# Reading the interface between a minibinder and SixA

The target was the bacterial phosphohistidine phosphatase SixA: MLVVVRHTLYLLRHAKSSWDDPELSDRARPLAKRGRRAVALLGEHLRETAVAPDLVLCSSAVRAVETLEGVRDGLPPGVAVEIEDDLYSADAAALLERLRALREAVGSVMLVGHNPELEELAGELAGGGDPDARARVAAKYPTGGLATLAFEGTWRRLDRHDATLEAFAVPRELGR

The starting design was a 73-residue minibinder: MKKLKRAKVEVFKDGRKIFTIDKEFDEDKLGKSISADITRSDVDVRVYKNEEDGSYYVENLDEDPFEINLTVE

A model of the two together, with the target as the first chain:
């Protein structure tokens, strides 16, 4: 019997961004006030559910970085973080290739990024999981949405339908 | 060769246009959101085709009550 490696993938869409300053480029737009509130709720959720990725990959967009920084107290101290410009403009296929490039010693990864590529990636990878969670992801992946996917096998061979969607948390439901 | 169409999506908040996206899309993949560039700007919209008359319409899936104008050519 071969030992099968289990990996966990957390897909976090950045929280709501601000449209208040028309002089900012899109990459530079920060979180809105309600986005900051959503991040506080997400941070408590990460702590309460003991989410502990081995690595965080984060888009370099200001709204993504601010999302990560806002939830950081809910993550393990000293968690490895990589801020990557390429995640700002990646499509779902590029995200999948980035995941396939992970060292297998990375047991779990959190990817902080954007739609539609996060929504598309979550939908493509999920071959099973809670039917209500899968339906919610297919209907709408809101800002601050957090999908948890798990699969057995290697990052290198990760493909469509290989993962189970284990959870989908959205900030609106966390603070109610 | 794919048959591509061009959509212009104008998004307004509180009466002010906050951005415009002008993008080619593959009509055969219409179930896929054309909000790729919009979601990088934090606006969730989807474009649909009415199969009975071939017209296009937009759905605002965002939490903000954006007003959205859609033109397809």
């Amino acid at each position: 019997m071969l030992v099968v490696v289990r990996h966990t993938l957390y897909l976090l869409r950045h929280a709501k961004s601000s449209w208040d300053d028309p002089e900012l480029s899109d990459r530079a737009r920060p979180l809105a006030k309600r986005g900051r509130r959503a991040v506080a709720l997400l941070g408590e959720h990460l702590r309460e559910t003991a989410v502990a990725p081995d690595l965080v990959l984060c888009s370099s967009a200001v709204r993504a970085v601010e999302t990560l920084e806002g939830v950081r107290d809910g993550l393990p101290p000293g968690v490895a973080v990589e801020i990557e410009d390429d995640l700002y403009s990646a499509d779902a296929a590029a995200l999948l290739e980035r995941l396939r490039a992970l060292r297998e010693a990375v047991g779990s990864v959190m990817l902080v990024g954007h739609n539609p590529e996060l929504e598309e990636l979550a939908g493509e990878l999920a071959g099973g999981g809670d039917p209500d969670a899968r339906a919610r992801v297919a209907a709408k992946y809101p800002t601050g949405g957090l999908a948890t996917l798990a699969f057995e096998g290697t990052w290198r061979r990760l493909d469509r339908h290989d993962a189970t969607l284990e959870a989908f948390a959205v900030p609106r439901e966390l603070g109610r | 060769m794919k048959k591509l169409k061009r959509a212009k999506v104008e998004v307004f908040k509180d009466g002010r246009k906050i951005f415009t996206i002008d993008k080619e899309f593959d009509e055969d993949k219409l179930g896929k959101s054309i909000s790729a560039d919009i979601t990088r700007s934090d606006v969730d919209v989807r474009v649909y085709k009415n199969e009975e008359d071939g017209s296009y319409y937009v759905e605002n899936l965002d939490e903000d009550p954006f007003e959205i104008n859609l033109t397809v050519e």

The site on SixA combined basic residues (R13, K16, R29, R34, R63 and K140) with the nonpolar rings of W19 and P116. The binder faced it with helix 1, the loop after that helix, parts of strands 2 and 3, and a second loop spanning positions 61 to 66.

All structures and binding effects here were computed, not measured, and may be mistaken. Each variant was built on and compared with the current lead, meaning the best design up to that point. Below, SixA residues are marked as the target's, and all others belong to the binder.

## The 61–66 loop, strand 3 and helix 1

The first variant was R46L+L61N+D64P. R46 had hydrogen-bonded to the backbone of target A138 and A139, the L61 backbone had bonded to target K140, and D64 had formed salt bridges with target K16 and R34. There was reason to expect weaker binding from this combination. No reliable pose emerged. Leucine cannot reproduce arginine's side-chain hydrogen bonds, and proline removes a charge while constraining the loop, but no single substitution could be blamed.

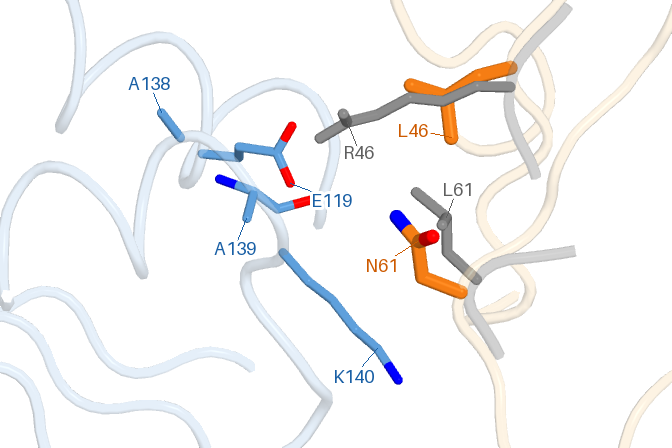
R46L and L61N are overlaid on the earlier pose near target E119, A138, A139 and K140, with old side chains gray, new ones orange and target residues blue. Each close-up shows one of several predicted models, with close polar atoms joined by dashes; the description keeps to bonds found in a majority of the models.

I34V+T39E+E63S changed two helix residues without steady target contacts and a loop glutamate that only grazed target R34. The complex was predicted to form about as readily as before, and the starting design remained the current lead. S63 hydrogen-bonded to target R34, while V34 and E39 stayed unengaged. Elsewhere, R16 gained a hydrogen bond to the backbone of target W19, and the S41 backbone lost its bond to target R29. These small changes may have balanced out.

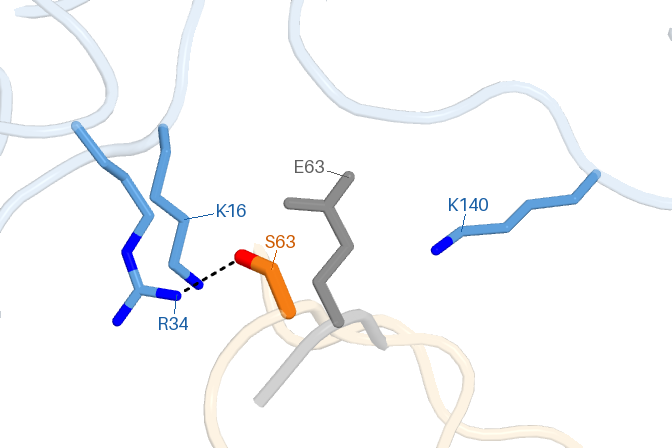
E63S is shown with target K16, R34 and K140.

D62L replaced a loop aspartate that had formed a salt bridge with target K16. The predicted outcome was a large loss of affinity. The binder could no longer be placed with confidence. Since this substitution came alone, it pointed directly at position 62, where a hydrophobic side chain probably left the target lysine short of a charged partner.

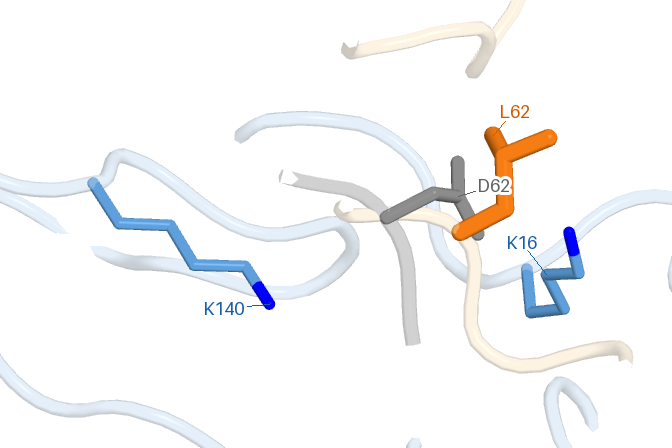
D62L is shown with target K16 and K140.

In R40W+F66Y, the original helix arginine had rested against target Y88 and bonded through its backbone to target R29 and R63, while F66 had just brushed target W19. Computed affinity was roughly maintained, and the pair was not adopted. W40 found no steady contact, but Y66 hydrogen-bonded to target K16. R16 again gained its bond to target W19, and S41 lost its bond to target R29. A gain at 66 could have masked a loss at 40.

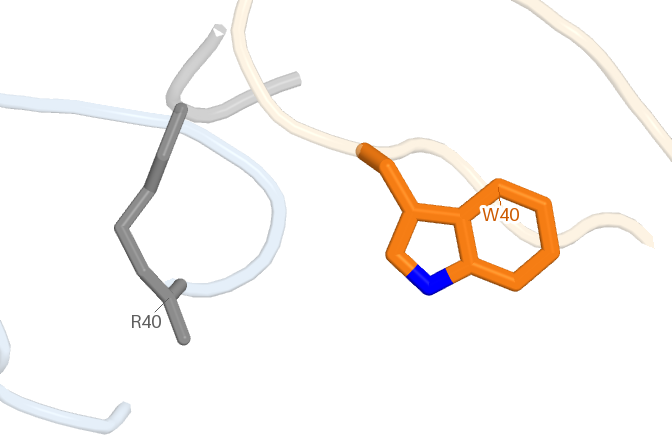
R40W is shown with the old binder overlaid on the new pose and no target residue near enough to draw.

S41Y+L61D altered a helix serine that had touched target W19, along with a loop leucine. Their backbones had hydrogen-bonded to target R29 and K140, respectively. Predicted binding was far better than that of the current lead, and both substitutions were carried forward. The backbone bonds survived, and Y41 lay against target D26 as well as W19. The larger ring plausibly covered surface that serine could not reach, although an extra acid near target K140 may also have helped.

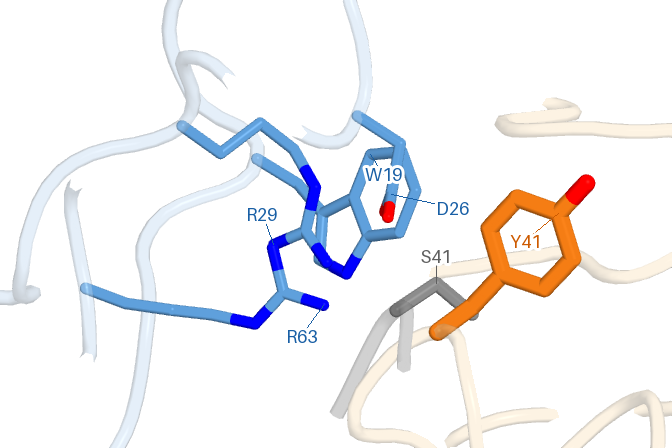
S41Y is shown with target W19, D26, R29 and R63.

F66Y was then made alone, at a loop phenylalanine that by now leaned on target W19. The modelling gave reason to expect stronger binding, and this variant became the current lead. Y66 hydrogen-bonded to target K16. Tyrosine keeps the aromatic ring and adds only a hydroxyl, so giving that lysine a polar partner was the likely benefit.

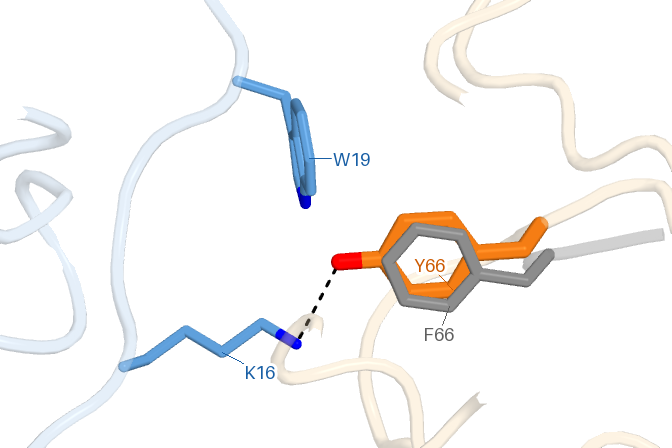
F66Y is shown with target K16 and W19.

## Positions 40 to 42 and their surroundings

K13T+R40E changed a strand 1 lysine at the fringe of target W19 and reversed the charge at 40. In the current lead, R40 touched target P116, formed a salt bridge with target E117 and bonded through its backbone to target R63. The complex was predicted to form far less readily. There was no dependable pose to inspect. Repulsion between E40 and target E117 was a reasonable suspect, though K13T was never tested separately.

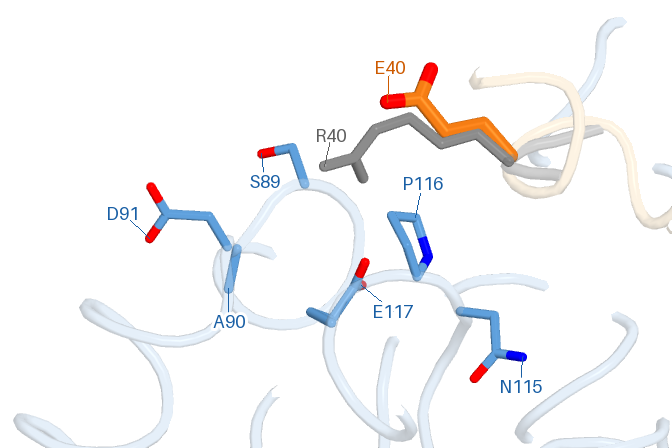
R40E is shown with target S89, A90, D91, N115, P116 and E117.

R40Q+D64N put neutral amides in place of that arginine and of the loop aspartate that had touched target K16 and paired with target R34. The prediction was a severe loss of affinity, with no convincing bound arrangement. Amides can hydrogen-bond but cannot form salt bridges, so lost charge pairing at either position, or both, may have been responsible.

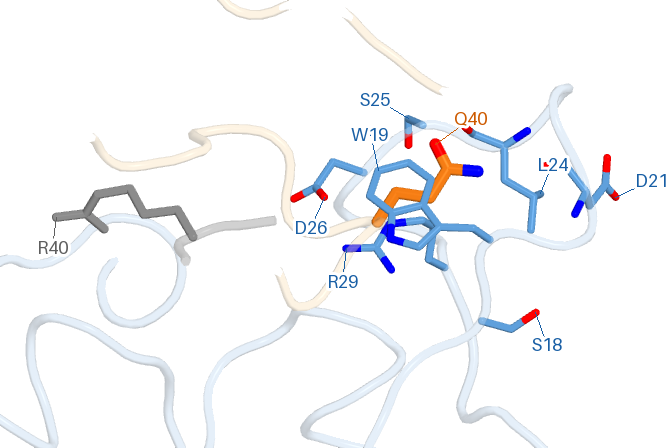
R40Q is overlaid on the earlier pose, with target residues including W19, D21, D26 and R29.

Y41K exchanged the ring lying against target W19 and D26 for a flexible, positive side chain. The Y41 backbone had also hydrogen-bonded to target W19 and R29. Relative to the current lead, modelled affinity decreased sharply. The binder's placement was uncertain, but the result suggested that the broad tyrosine ring mattered. A positive charge close to target R29 might have added to the cost.

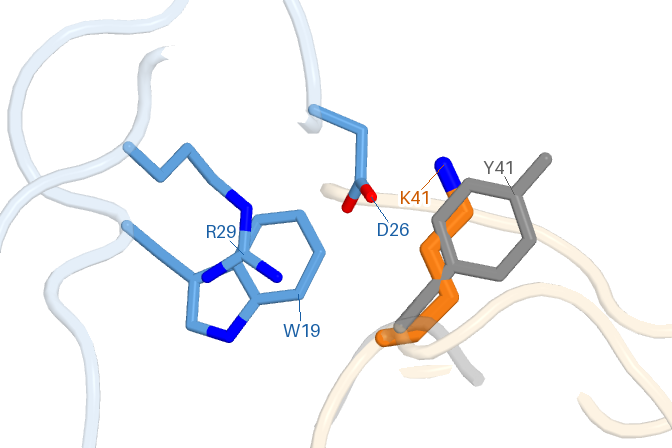
Y41K is shown with target W19, D26 and R29.

Y41K+E63D repeated that substitution and shortened a loop glutamate that had formed salt bridges with target R34 and R172. Predicted binding was far worse than that of the current lead. K41 still touched target W19 and kept the backbone bond to target R29, but no longer reached target D26, and R40 came away from target P116. D63 paired with target R34, K140 and R172. The added salt bridge apparently could not make up for the missing ring.

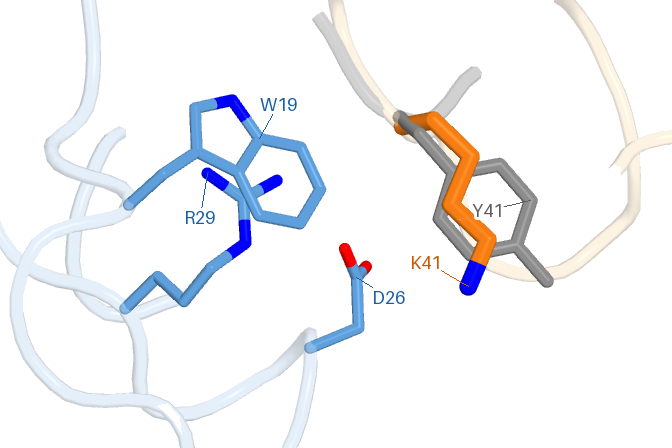
Y41K from the Y41K+E63D variant is shown with target W19, D26 and R29.

R16Q+D42Y changed a strand 2 arginine bonded to the backbone of target W19, plus the aspartate just after the helix. D42 had formed salt bridges with target R13 and K16, touched target H14, and hydrogen-bonded to target K16 and S17. Much weaker binding was to be expected, and no trustworthy pose was found. A bulky, neutral ring probably suited this basic pocket poorly, although R16Q may have contributed.

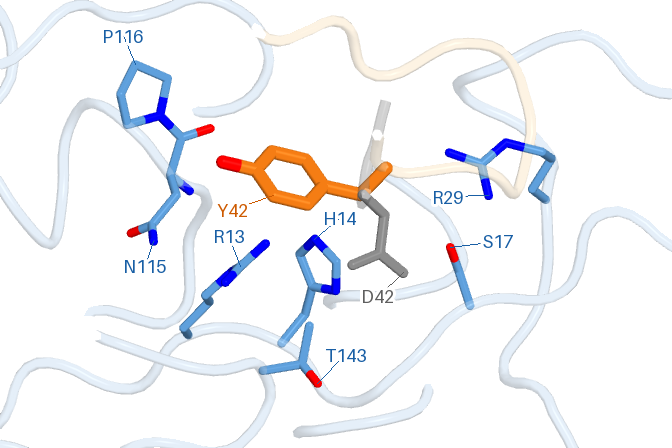
D42Y is overlaid on the earlier pose, with target residues including R13, H14, S17 and R29.

## The helix face near target N115 and P116

T39Q lengthened a helix residue that had come to rest against target N115. In the prediction, the complex formed less readily. Q39 kept that contact and added a hydrogen bond to target N115, while the D61 backbone lost its bond to target K140. The contacts did not clearly explain the decline, but they showed that a new hydrogen bond need not improve a design.

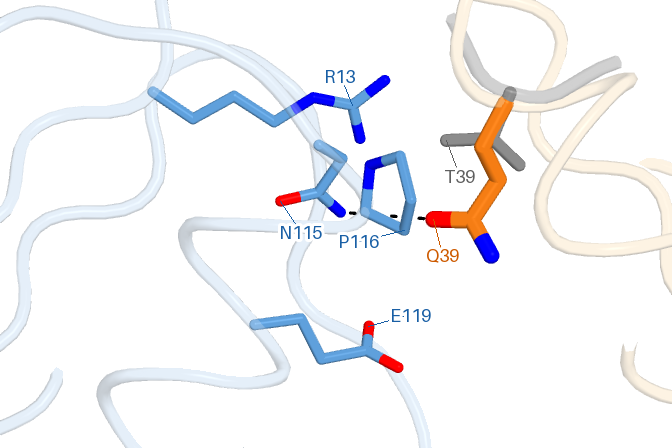
T39Q is shown with target R13, N115, P116 and E119.

S35E+A36D+D61M involved both the helix and the second loop. S35 had lacked a steady contact, A36 had touched target P116, and D61 had leaned on target K140 and bonded to it through the backbone. The predicted outcome was a gain of affinity, and all three substitutions entered the current lead. E35 stayed unengaged, D36 still touched target P116, and M61 lay against target K140 without the backbone bond. D44 also gained a salt bridge to that lysine. Methionine may have supported the lysine's hydrocarbon stem while D44 met its charged tip, but the added helix acids could equally have helped at this basic site.

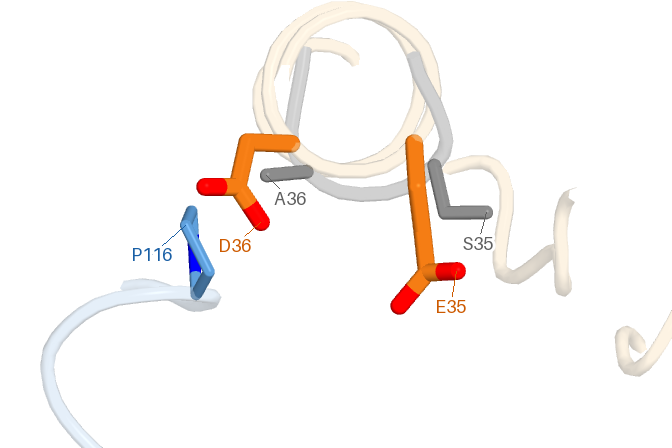
A36D and S35E are shown with target P116.

## Around target W19 and the basic pocket

I18K+Y66E placed charges at a strand 2 residue resting on target W19 and at the tyrosine bonded to target K16. Computed affinity fell steeply from that of the current lead. No pose was reliable enough to reveal new contacts. Losing nonpolar cover for the target tryptophan, losing the ring at 66, or both could have accounted for the drop.

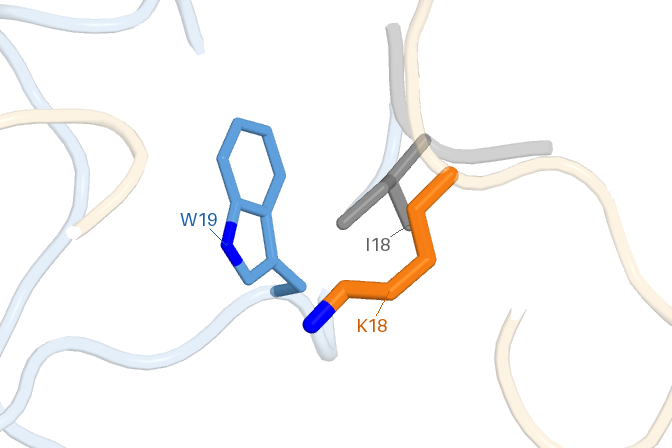
I18K is overlaid on the earlier pose beside target W19.

R40V+Y41E replaced adjacent helix residues. R40 had engaged target R63, P116 and E117, and Y41 had engaged target W19, D26 and R29. Binding was predicted to be much worse than the current lead's, and the bound position was unresolved. Valine cannot pair with target E117, and glutamate would put a negative charge near target D26 in place of the ring, so both may have hurt.

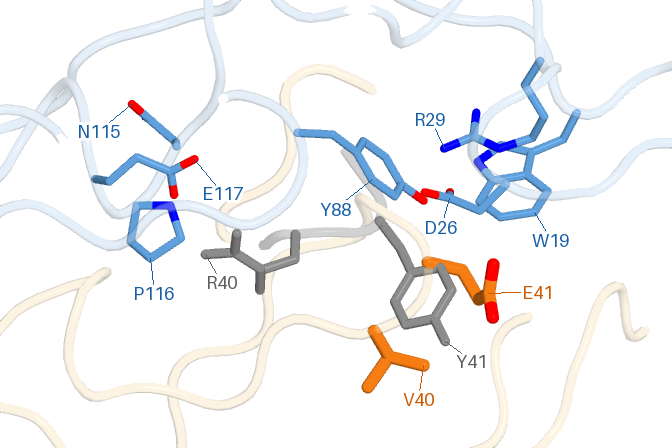
R40V and Y41E are overlaid on the earlier pose, with target residues including W19, D26, R29, P116 and E117.

D42E added a methylene to the aspartate held among target R13, H14, K16 and S17. There was reason to expect far weaker binding despite the conserved charge. E42 kept the hydrogen bonds and reached target T143, but its salt bridges switched from target R13 and K16 to target R29 and R63. Y41 lost its backbone bond to target R29, D44 its salt bridge to target R13, and R46 its bond to target A139. R16, T39 and D64 gained contacts with target P22, R13 and K16, respectively. The longer side chain seemed to shift the surrounding network into a less favorable arrangement.

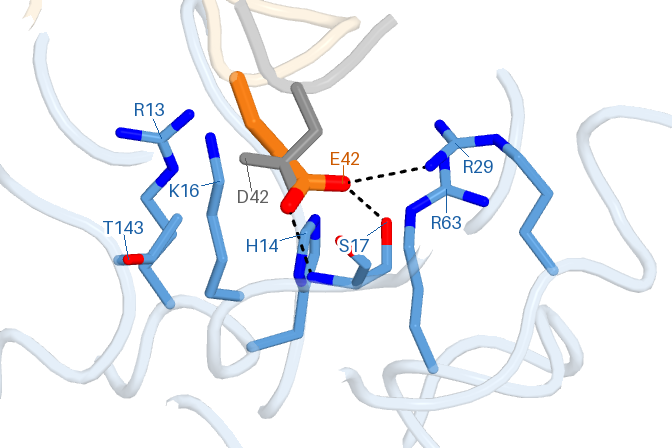
D42E is shown with target R13, H14, K16, S17, R29, R63 and T143.

D36L+Y41K changed the helix aspartate beside target P116 and the tyrosine against target W19 and D26. The modelled complex formed much less readily. L36 still touched target P116, but K41 retained only the contact with target W19. D42 traded its salt bridges with target R13 and K16 for pairing with target R29. Y41K had already fared badly alone, so the loss could be explained without blaming D36L.

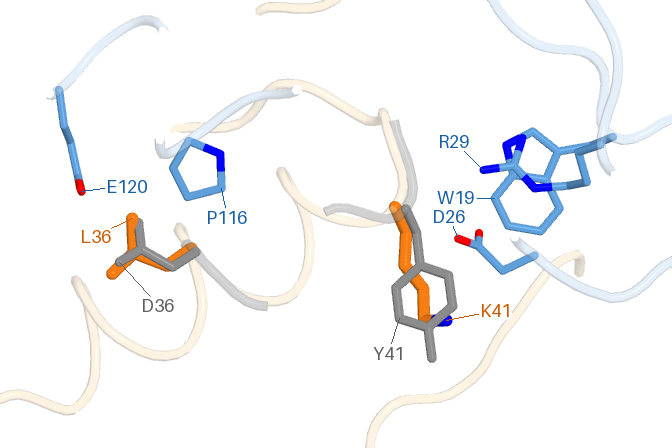
Y41K and D36L are shown with target W19, D26, R29, P116 and E120.

## What SixA wants from a binder

The best design overall carried S35E+A36D+S41Y+L61M+F66Y. Its interface was modelled with confidence, and it was predicted to bind far better than the starting design.

Its sequence was: MKKLKRAKVEVFKDGRKIFTIDKEFDEDKLGKSIEDDITRYDVDVRVYKNEEDGSYYVENMDEDPYEINLTVE

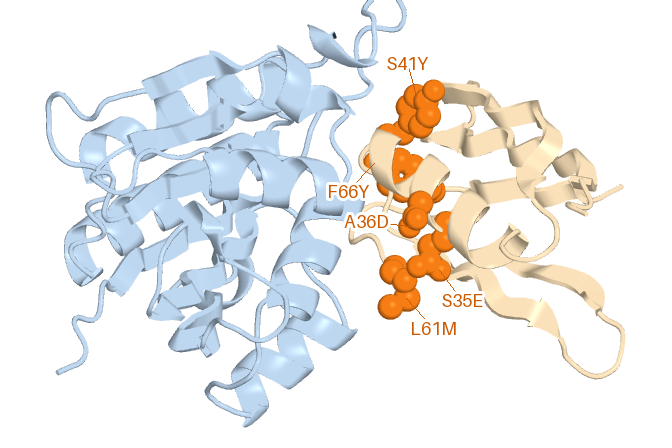
The final complex is shown with the target pale blue, the binder pale orange and side chains that differ from the start as orange spheres.

The predictions favored precisely placed acids facing SixA's basic residues. The clearest cases were a short aspartate at 42 for target R13 and K16, and another at 62 for target K16 and R34. D44, E63 and D64 extended that network, though none was tested alone.

They also favored tyrosine at 41, against target W19 and D26, and at 66, bonded to target K16. Compact threonine was preferred to glutamine at 39. Less directly, combined substitutions supported arginine at 40 for target E117, a nonpolar residue at 18 alongside F19 on target W19, and methionine at 61 against target K140.

The changes to avoid, on these predictions, were a longer or bulkier residue at 42, lysine at 41, leucine at 62 and probably an acid at 40. Extra polar contacts were a poor guide by themselves, so each is best weighed against what it displaces elsewhere in the interface.